Interviewer: What is the target, and where does the binder sit?

Designer: It is an Actinomycetes protein of peptidase inhibitor family I36. The site is an exposed strand edge with neighbouring strands and loops, where a 78-residue minibinder pairs its fourth strand, backbone to backbone. Every complex here is modelled, and every outcome is predicted rather than measured.

Interviewer: The target sequence is: MSTGTAYAQDSAARADGTRVTAPTHQTTVLNSGNDNASVDGVGQCAINQSKDCWAWIDKQNGTPCPSGHFCIYTNVWANEGGKVFSLYRCRDFTLRRWNGEGLYHNSNTGGAHGYLKGSGRNVLKDVAPGESGPYDFGPVYYVRAC

The starting binder is: MKIVDIDGKPTLYYGEKEVSVIVPYKVDGKLPSYFFVIERPKSKEEMKEKLREVYRKVVKKLEEKYDDVEIRIKGELQ

In silico complex, binder last:
Amino acid sequence: MSTGTAYAQDSAARADGTRVTAPTHQTTVLNSGNDNASVDGVGQCAINQSKDCWAWIDKQNGTPCPSGHFCIYTNVWANEGGKVFSLYRCRDFTLRRWNGEGLYHNSNTGGAHGYLKGSGRNVLKDVAPGESGPYDFGPVYYVRAC
Amino acid sequence: MKIVDIDGKPTLYYGEKEVSVIVPYKVDGKLPSYFFVIERPKSKEEMKEKLREVYRKVVKKLEEKYDDVEIRIKGELQ
């Protein structure tokens, strides 16, 4: 896909901050956007204590992040809802098609940190136990759940 | 019987039209949470009403999850 659709360069920002983070208006055509966000090896299932699952966020009635999990959330601002990926196993998980702002929440126990990592597995964000926050997942290629 | 301590001060992240609400709770030394999204309130009073609804739902889910539970809300919002 060409990134020249009236935007300036879609990579690193210049000193004046005129770049945009996404190359196109992918919301309408969400063919490759947050609707398709995934984590390798993590299937859709009811969120539970003992395995990795993703589920559609139940915005109105609440979606759990169980103890011992590192949770990441896609596209929570879209009317279509977003996904939660509740990551139980202590390993690096590969993210695919995570193209914008999402949220993280570290529900790990025992003082375990989680990590948002770039394409070289370099740590972009060290997430303390109990910490949550927004993050631009565009440069995030891996999440270490603990 | 389980004892569950719900954090009465939720974590809030504001978007243009919605607010994400994370409600941490503590059970057996563990720190799970529930995640909600509410419409952006028009006033502080409306925010309090929406948060009370969120907390009511959290309590209900915990009562459904545990057969015998005492639920306490710690650090209540003013």
């Amino acid at each position: 896909m060409s990134t020249g659709t009236a935007y300036a360069q879609d990579s690193a920002a210049r000193a004046d901050g005129t770049r945009v983070t996404a190359p196109t208006h992918q919301t309408t055509v969400l063919n490759s956007g947050n609707d398709n966000a995934s984590v390798d090896g993590v299937g859709q299932c009811a969120i539970n204590q003992s395995k990795d699952c993703w589920a559609w966020i139940d915005k109105q009635n609440g979606t759990p992040c169980p103890s011992g999990h590192f949770c990441i959330y896609t596209n929570v601002w879209a009317n279509e809802g977003g996904k939660v990926f509740s990551l139980y196993r202590c390993r690096d998980f590969t993210l695919r098609r995570w193209n914008g702002e999402g949220l993280y929440h570290n529900s790990n126990t025992g003082g375990a940190h989680g990590y948002l990592k770039g394409s070289g597995r370099n740590v972009l964000k060290d997430v303390a136990p109990g910490e949550s926050g927004p993050y631009d997942f565009g440069p995030v290629y891996y999440v270490r759940a603990c | 019987m389980k004892i569950v301590d719900i954090d009465g001060k939720p974590t809030l992240y504001y978007g243009e039209k919605e607010v994400s609400v994370i409600v941490p709770y503590k059970v057996d030394g563990k720190l799970p949470s529930y995640f909600f999204v509410i419409e952006r309130p028009k006033s502080k009073e409306e925010m309090k009403e929406k948060l009370r609804e969120v907390y009511r739902k959290v309590v209900k889910k915990l009562e459904e999850k545990y057969d015998d539970v005492e639920i306490r809300i710690k650090g209540e919002l003013q």

Each step edits the best design so far, called the reference. What about L31P+F35H, in the fourth strand? L31's backbone hydrogen-bonds to target S107, while F35 pairs with target T63 and nestles among I57, Y73, V76 and L103.

Designer: It ranks far lower, with no reliable pose. Proline may distort the strand, and histidine may be too polar for that hydrophobic patch; either could be responsible.

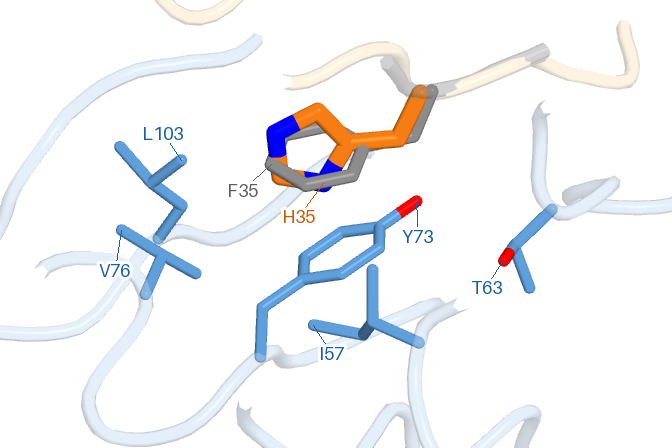
F35H overlaid on the reference pose, with the old side chain gray, the new orange, and target I57, Y73, V76 and L103 blue. These views use one predicted model apiece and draw its polar contacts as dashes; the text goes by what most predictions agree on, which may be fewer bonds.

Interviewer: And S20A? This third-strand serine grazes target V76, W77 and L103.

Designer: Predicted binding is much weaker, and the binder's placement becomes uncertain. Such light contacts don't explain why losing a hydroxyl costs so much.

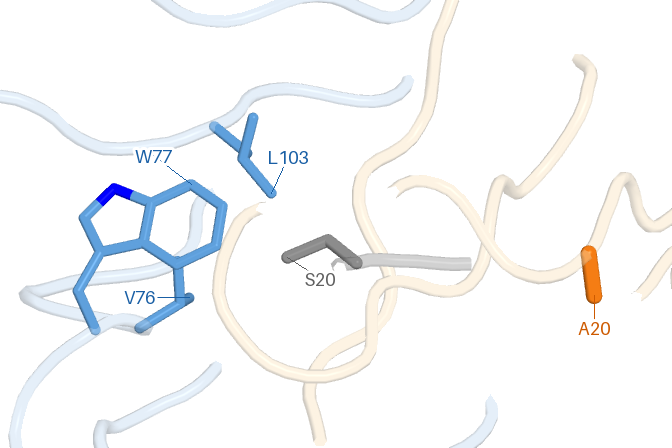
S20A overlaid on the reference pose, beside target V76, W77 and L103.

Interviewer: What if F35G removes the ring from the target's hydrophobic patch?

Designer: That is predicted to be strongly deleterious. No dependable complex emerges; glycine probably leaves the patch unfilled and loosens the strand.

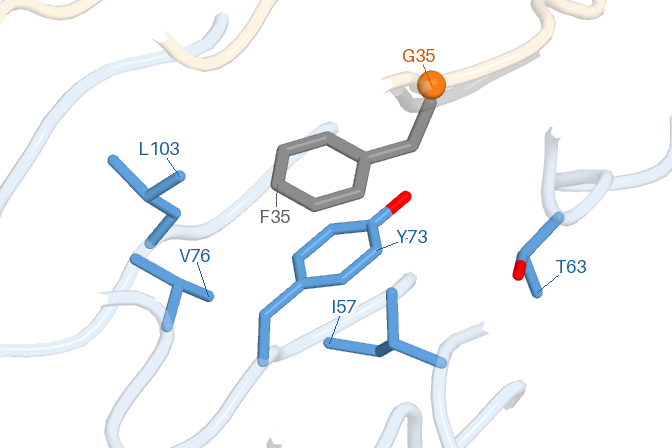
F35G superimposed among target I57, Y73, V76 and L103.

Interviewer: How about S33T+Y34Q, on the same strand? S33 pairs with target C65's backbone and hydrogen-bonds to H105; Y34 rests on target T63 and P64.

Designer: The pair ranks far lower, without a clear pose. Threonine's branch may crowd the site, or glutamine may lose the ring's packing against proline.

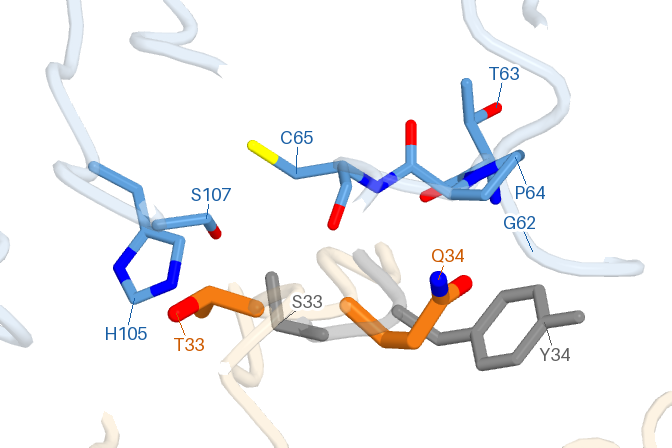
S33T+Y34Q overlaid near target T63, P64, C65 and H105.

Interviewer: And S33R, replacing that serine beside target H105?

Designer: It is predicted to bind far more weakly. Its contacts are unresolved, but arginine is plausibly too long for the space.

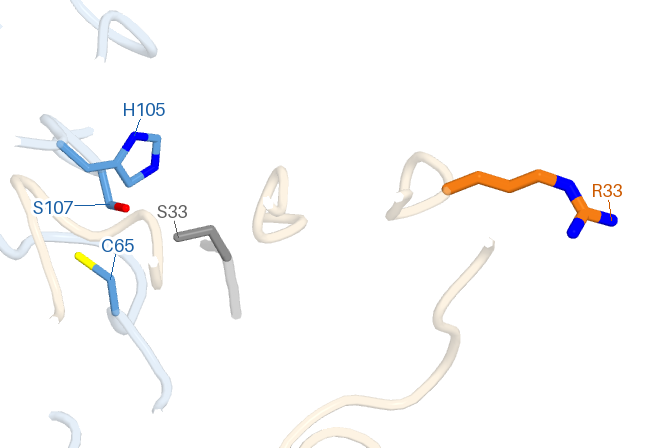
S33R superimposed beside target C65, H105 and S107.

Interviewer: F35D puts an acid where the ring meets target I57 and L103. What follows?

Designer: A much lower rank, and no trustworthy placement. Burying a carboxylate among hydrophobic groups would strip away its water with little compensation.

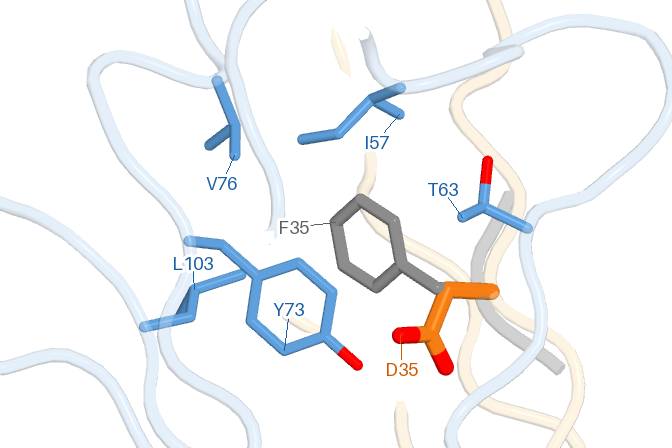
F35D overlaid among target I57, Y73, V76 and L103.

Interviewer: What does S33P do at the backbone pairing with target C65?

Designer: It is predicted to be highly deleterious, leaving the pose uncertain. Proline lacks both the amide hydrogen and the hydroxyl, so it probably disrupts strand pairing and the bond to target H105.

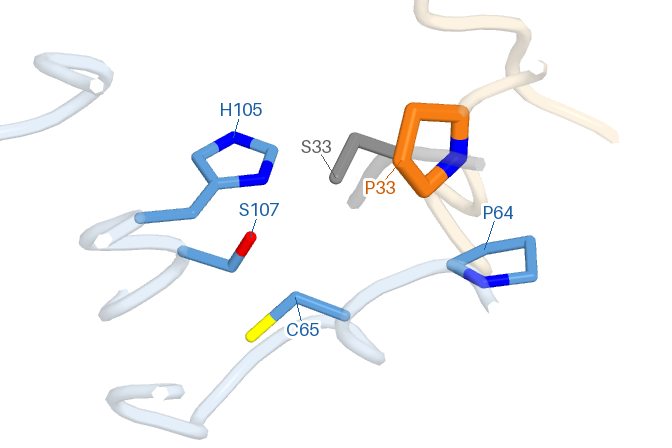
S33P with target P64, C65, H105 and S107.

Interviewer: Take T11V+Y34G. T11, in a binder loop, brushes target S132, while Y34 covers target T63 and P64.

Designer: This step ranks far lower and gives no convincing complex. Losing the ring and making the strand more flexible is a plausible cause, though valine may contribute.

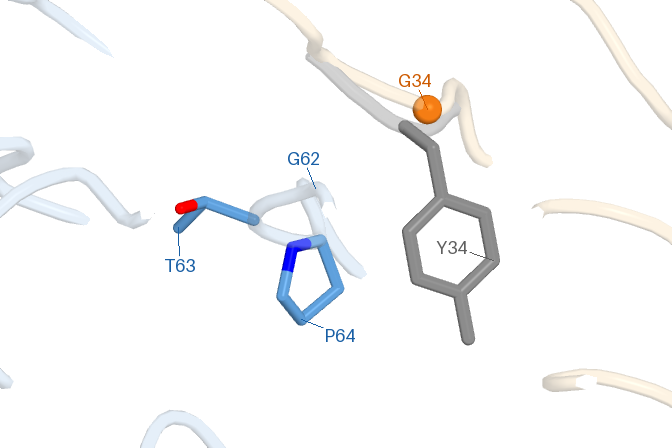
Y34G superimposed near target G62, T63 and P64.

Interviewer: And S33F+K65T? S33 bonds to target C65 and H105; K65, on the binder's helix, only skims target Q49.

Designer: Binding is predicted to be far weaker, with no settled pose. I suspect crowding by phenylalanine, but the edits aren't separated.

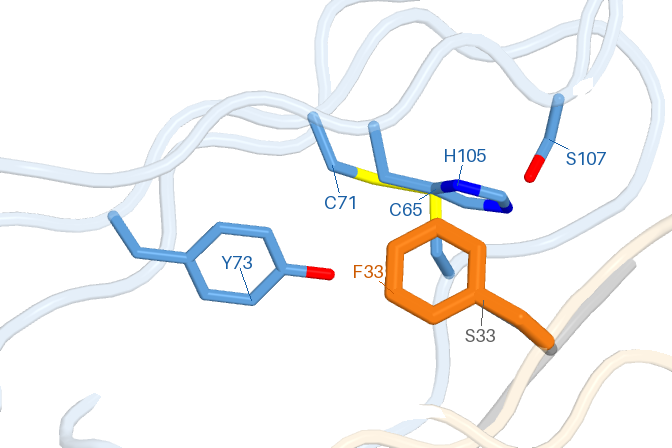
S33F overlaid beside target C65, C71, Y73 and H105.

Interviewer: How does F35K fare, with lysine replacing the ring on the hydrophobic patch?

Designer: It ranks much lower and cannot be placed reliably. Lysine's flexible chain and charged tip seem poor substitutes for a flat, nonpolar ring.

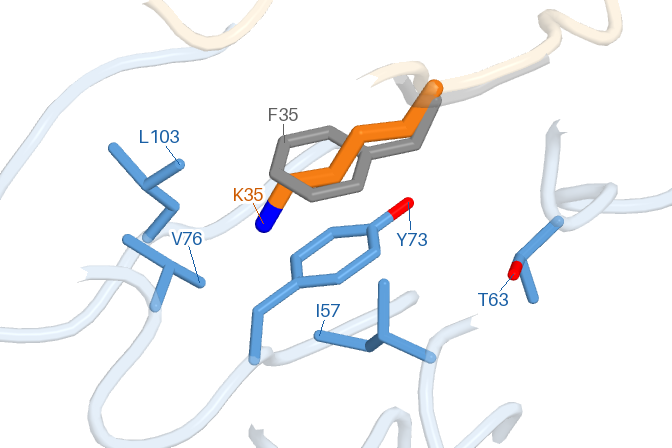
F35K superimposed among target I57, Y73, V76 and L103.

Interviewer: What of V37E+K65I? V37 lies against target K59 and pairs with its backbone; K65 lightly touches target Q49.

Designer: It ranks lower, so the starting binder remains the reference. Glutamate might seem a partner for that target lysine, but no dependable pose supports this. Valine may suit the strand better, though isoleucine's share is unknown.

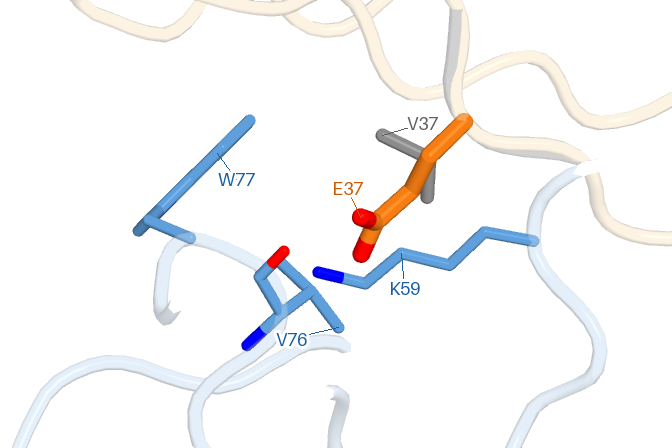
V37E overlaid near target K59, V76 and W77.

Interviewer: And T11P, at the loop residue that brushes target S132?

Designer: It ranks far higher and becomes the reference. Proline still only grazes that serine, so contacts don't explain the gain. Its restricted backbone may hold the loop in a shape suited to binding.

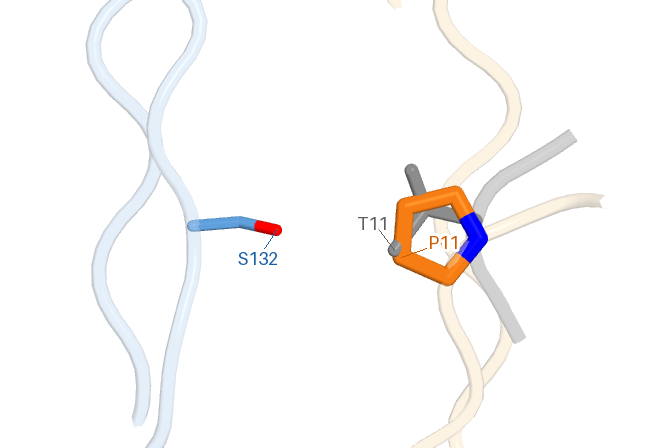
T11P beside target S132.

Interviewer: With P11 in place, what does S20A do? The serine now rests against target W77.

Designer: Here it is predicted to be beneficial, and it is carried forward. Alanine keeps that contact, and binder V37 now reaches the same tryptophan. A methyl may suit the aromatic surface, but the same edit ranks far lower in the starting binder, so the benefit apparently depends on P11.

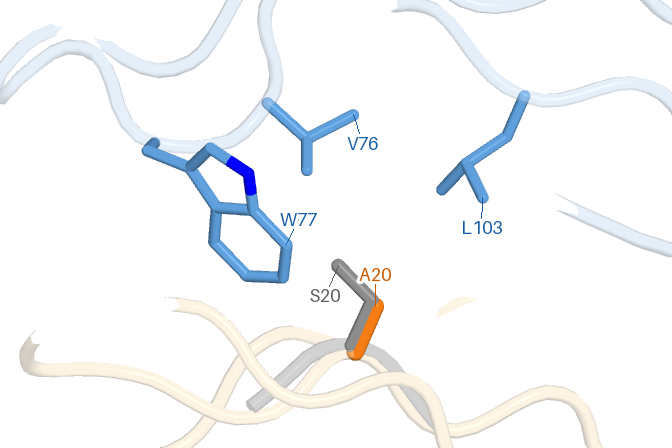
S20A with target V76, W77 and L103.

Interviewer: F36Y adds a hydroxyl to the fourth-strand ring lying along target Q60, N61 and G62. Does it matter?

Designer: It is predicted to be about neutral, so F36 stays. Tyrosine retains the packing and adds a hydrogen bond to target N61's backbone, which may merely replace one with water.

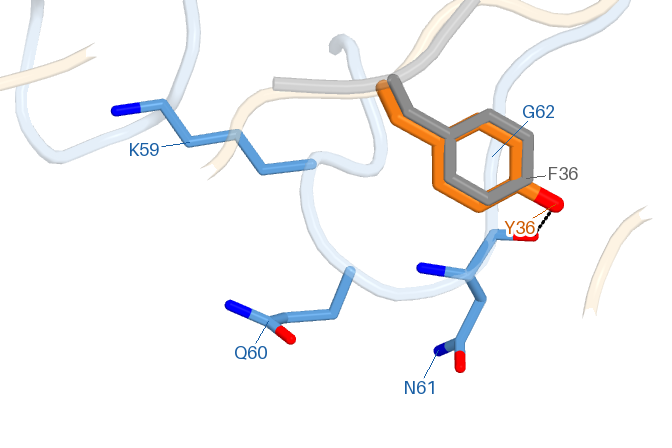
F36Y against target K59, Q60, N61 and G62.

Interviewer: Consider E18W+S33D. E18, on the third strand, forms a salt bridge with target K59 and touches W77; S33 bonds to target C65 and H105.

Designer: The variant is predicted to bind much more weakly. Tryptophan contacts target W77 and N79 and hydrogen-bonds to the former's backbone, but the salt bridge is gone. Aspartate keeps serine's bonds and presses against target H105. The lost charge pair, a partly buried acid, or both may be responsible.

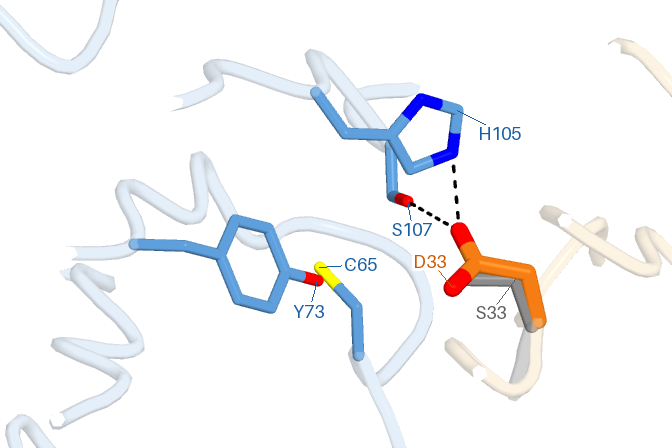
S33D near target C65, Y73 and H105, with the old binder laid onto the new pose.

Interviewer: What about Y13H+G15S? Y13, on the second strand, covers target L103, S132, G133 and P134 and hydrogen-bonds to S132. G15, in a binder loop, skims target W77.

Designer: It ranks about level, and the reference stands. Histidine bonds to target E101 instead, while serine makes no lasting contact. Binder L12 gains packing on target L103 and G133, and binder Y14 bonds to target T74's backbone. Meanwhile, binder E18 and A20 lose target W77, and binder F35 loses target V76. Gains and losses may cancel.

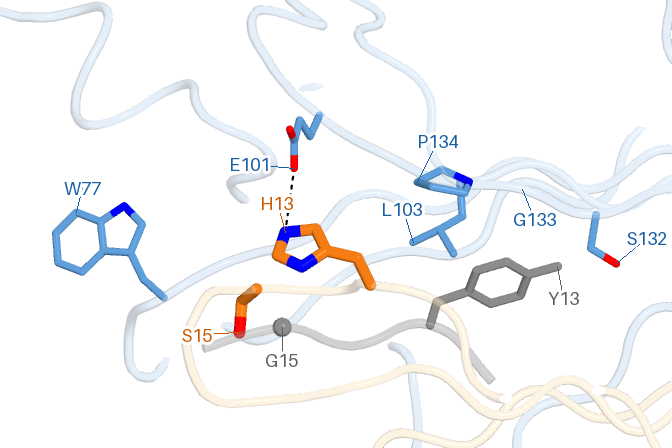
Y13H+G15S with target W77, E101, L103, S132 and P134.

Interviewer: And D7S+P32A? D7, on the first strand, has no consistent target contact; P32, on the fourth, sits against target P66 and S67.

Designer: The pair is predicted to bind more tightly and becomes the reference. Alanine keeps only the P66 contact. The backbones of binder K30 and L31 now hydrogen-bond to target S67, replacing K30's packing there and L31's bond to target S107. Removing proline may let the strand settle differently, though neither edit can take sole credit.

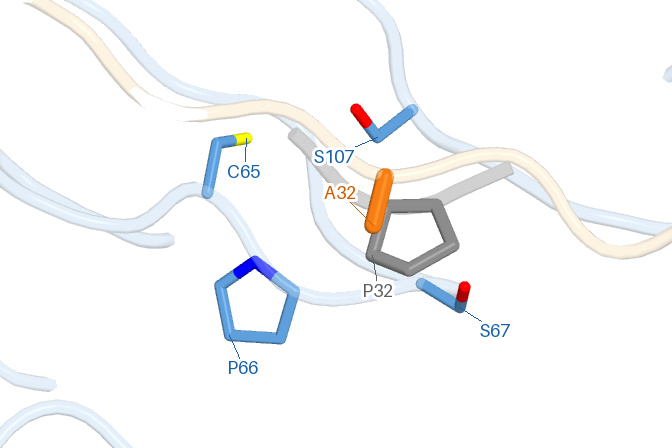
P32A beside target C65, P66, S67 and S107.

Interviewer: Which design ranks highest overall?

Designer: The one carrying D7S+T11P+S20A+P32A, which ranks far higher than the start and has a confidently predicted interface. Its sequence is: MKIVDISGKPPLYYGEKEVAVIVPYKVDGKLASYFFVIERPKSKEEMKEKLREVYRKVVKKLEEKYDDVEIRIKGELQ

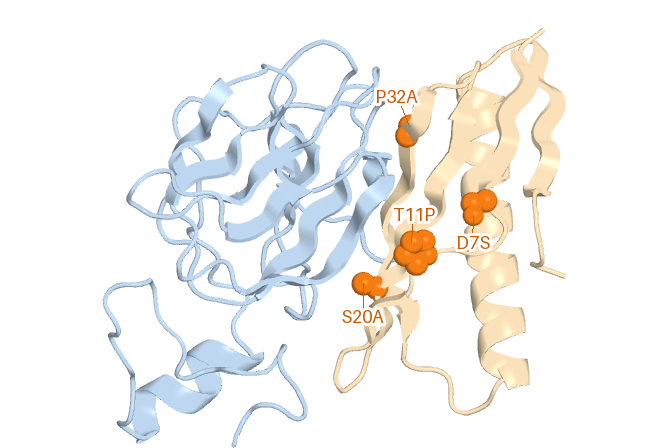
The final complex, with the target pale blue, the binder pale orange, and side chains that differ from the start as orange spheres.

Interviewer: So what does this target want from a binder?

Designer: The predictions favor a strand whose S33, F35 and V37 pair with the backbones of target C65, T63 and K59. Binder position 35 calls for a large nonpolar ring against target I57, Y73, V76 and L103, and position 33 for a small serine beside target H105. Around these, the best model keeps rings at 34 and 36, with phenylalanine or tyrosine serving at 36, and glutamate at 18 opposite target K59. Binder Y13 covers a neighbouring patch but appears replaceable, at least alongside G15S.

They also favor proline at binder position 11, alanine at 20 once that proline is present, and alanine at 32 together with serine at 7. They disfavor glycine or charge at 35 and bulk or proline at 33. Less certainly, because those edits come paired, they argue against giving up binder Y34, V37 or the E18 salt bridge.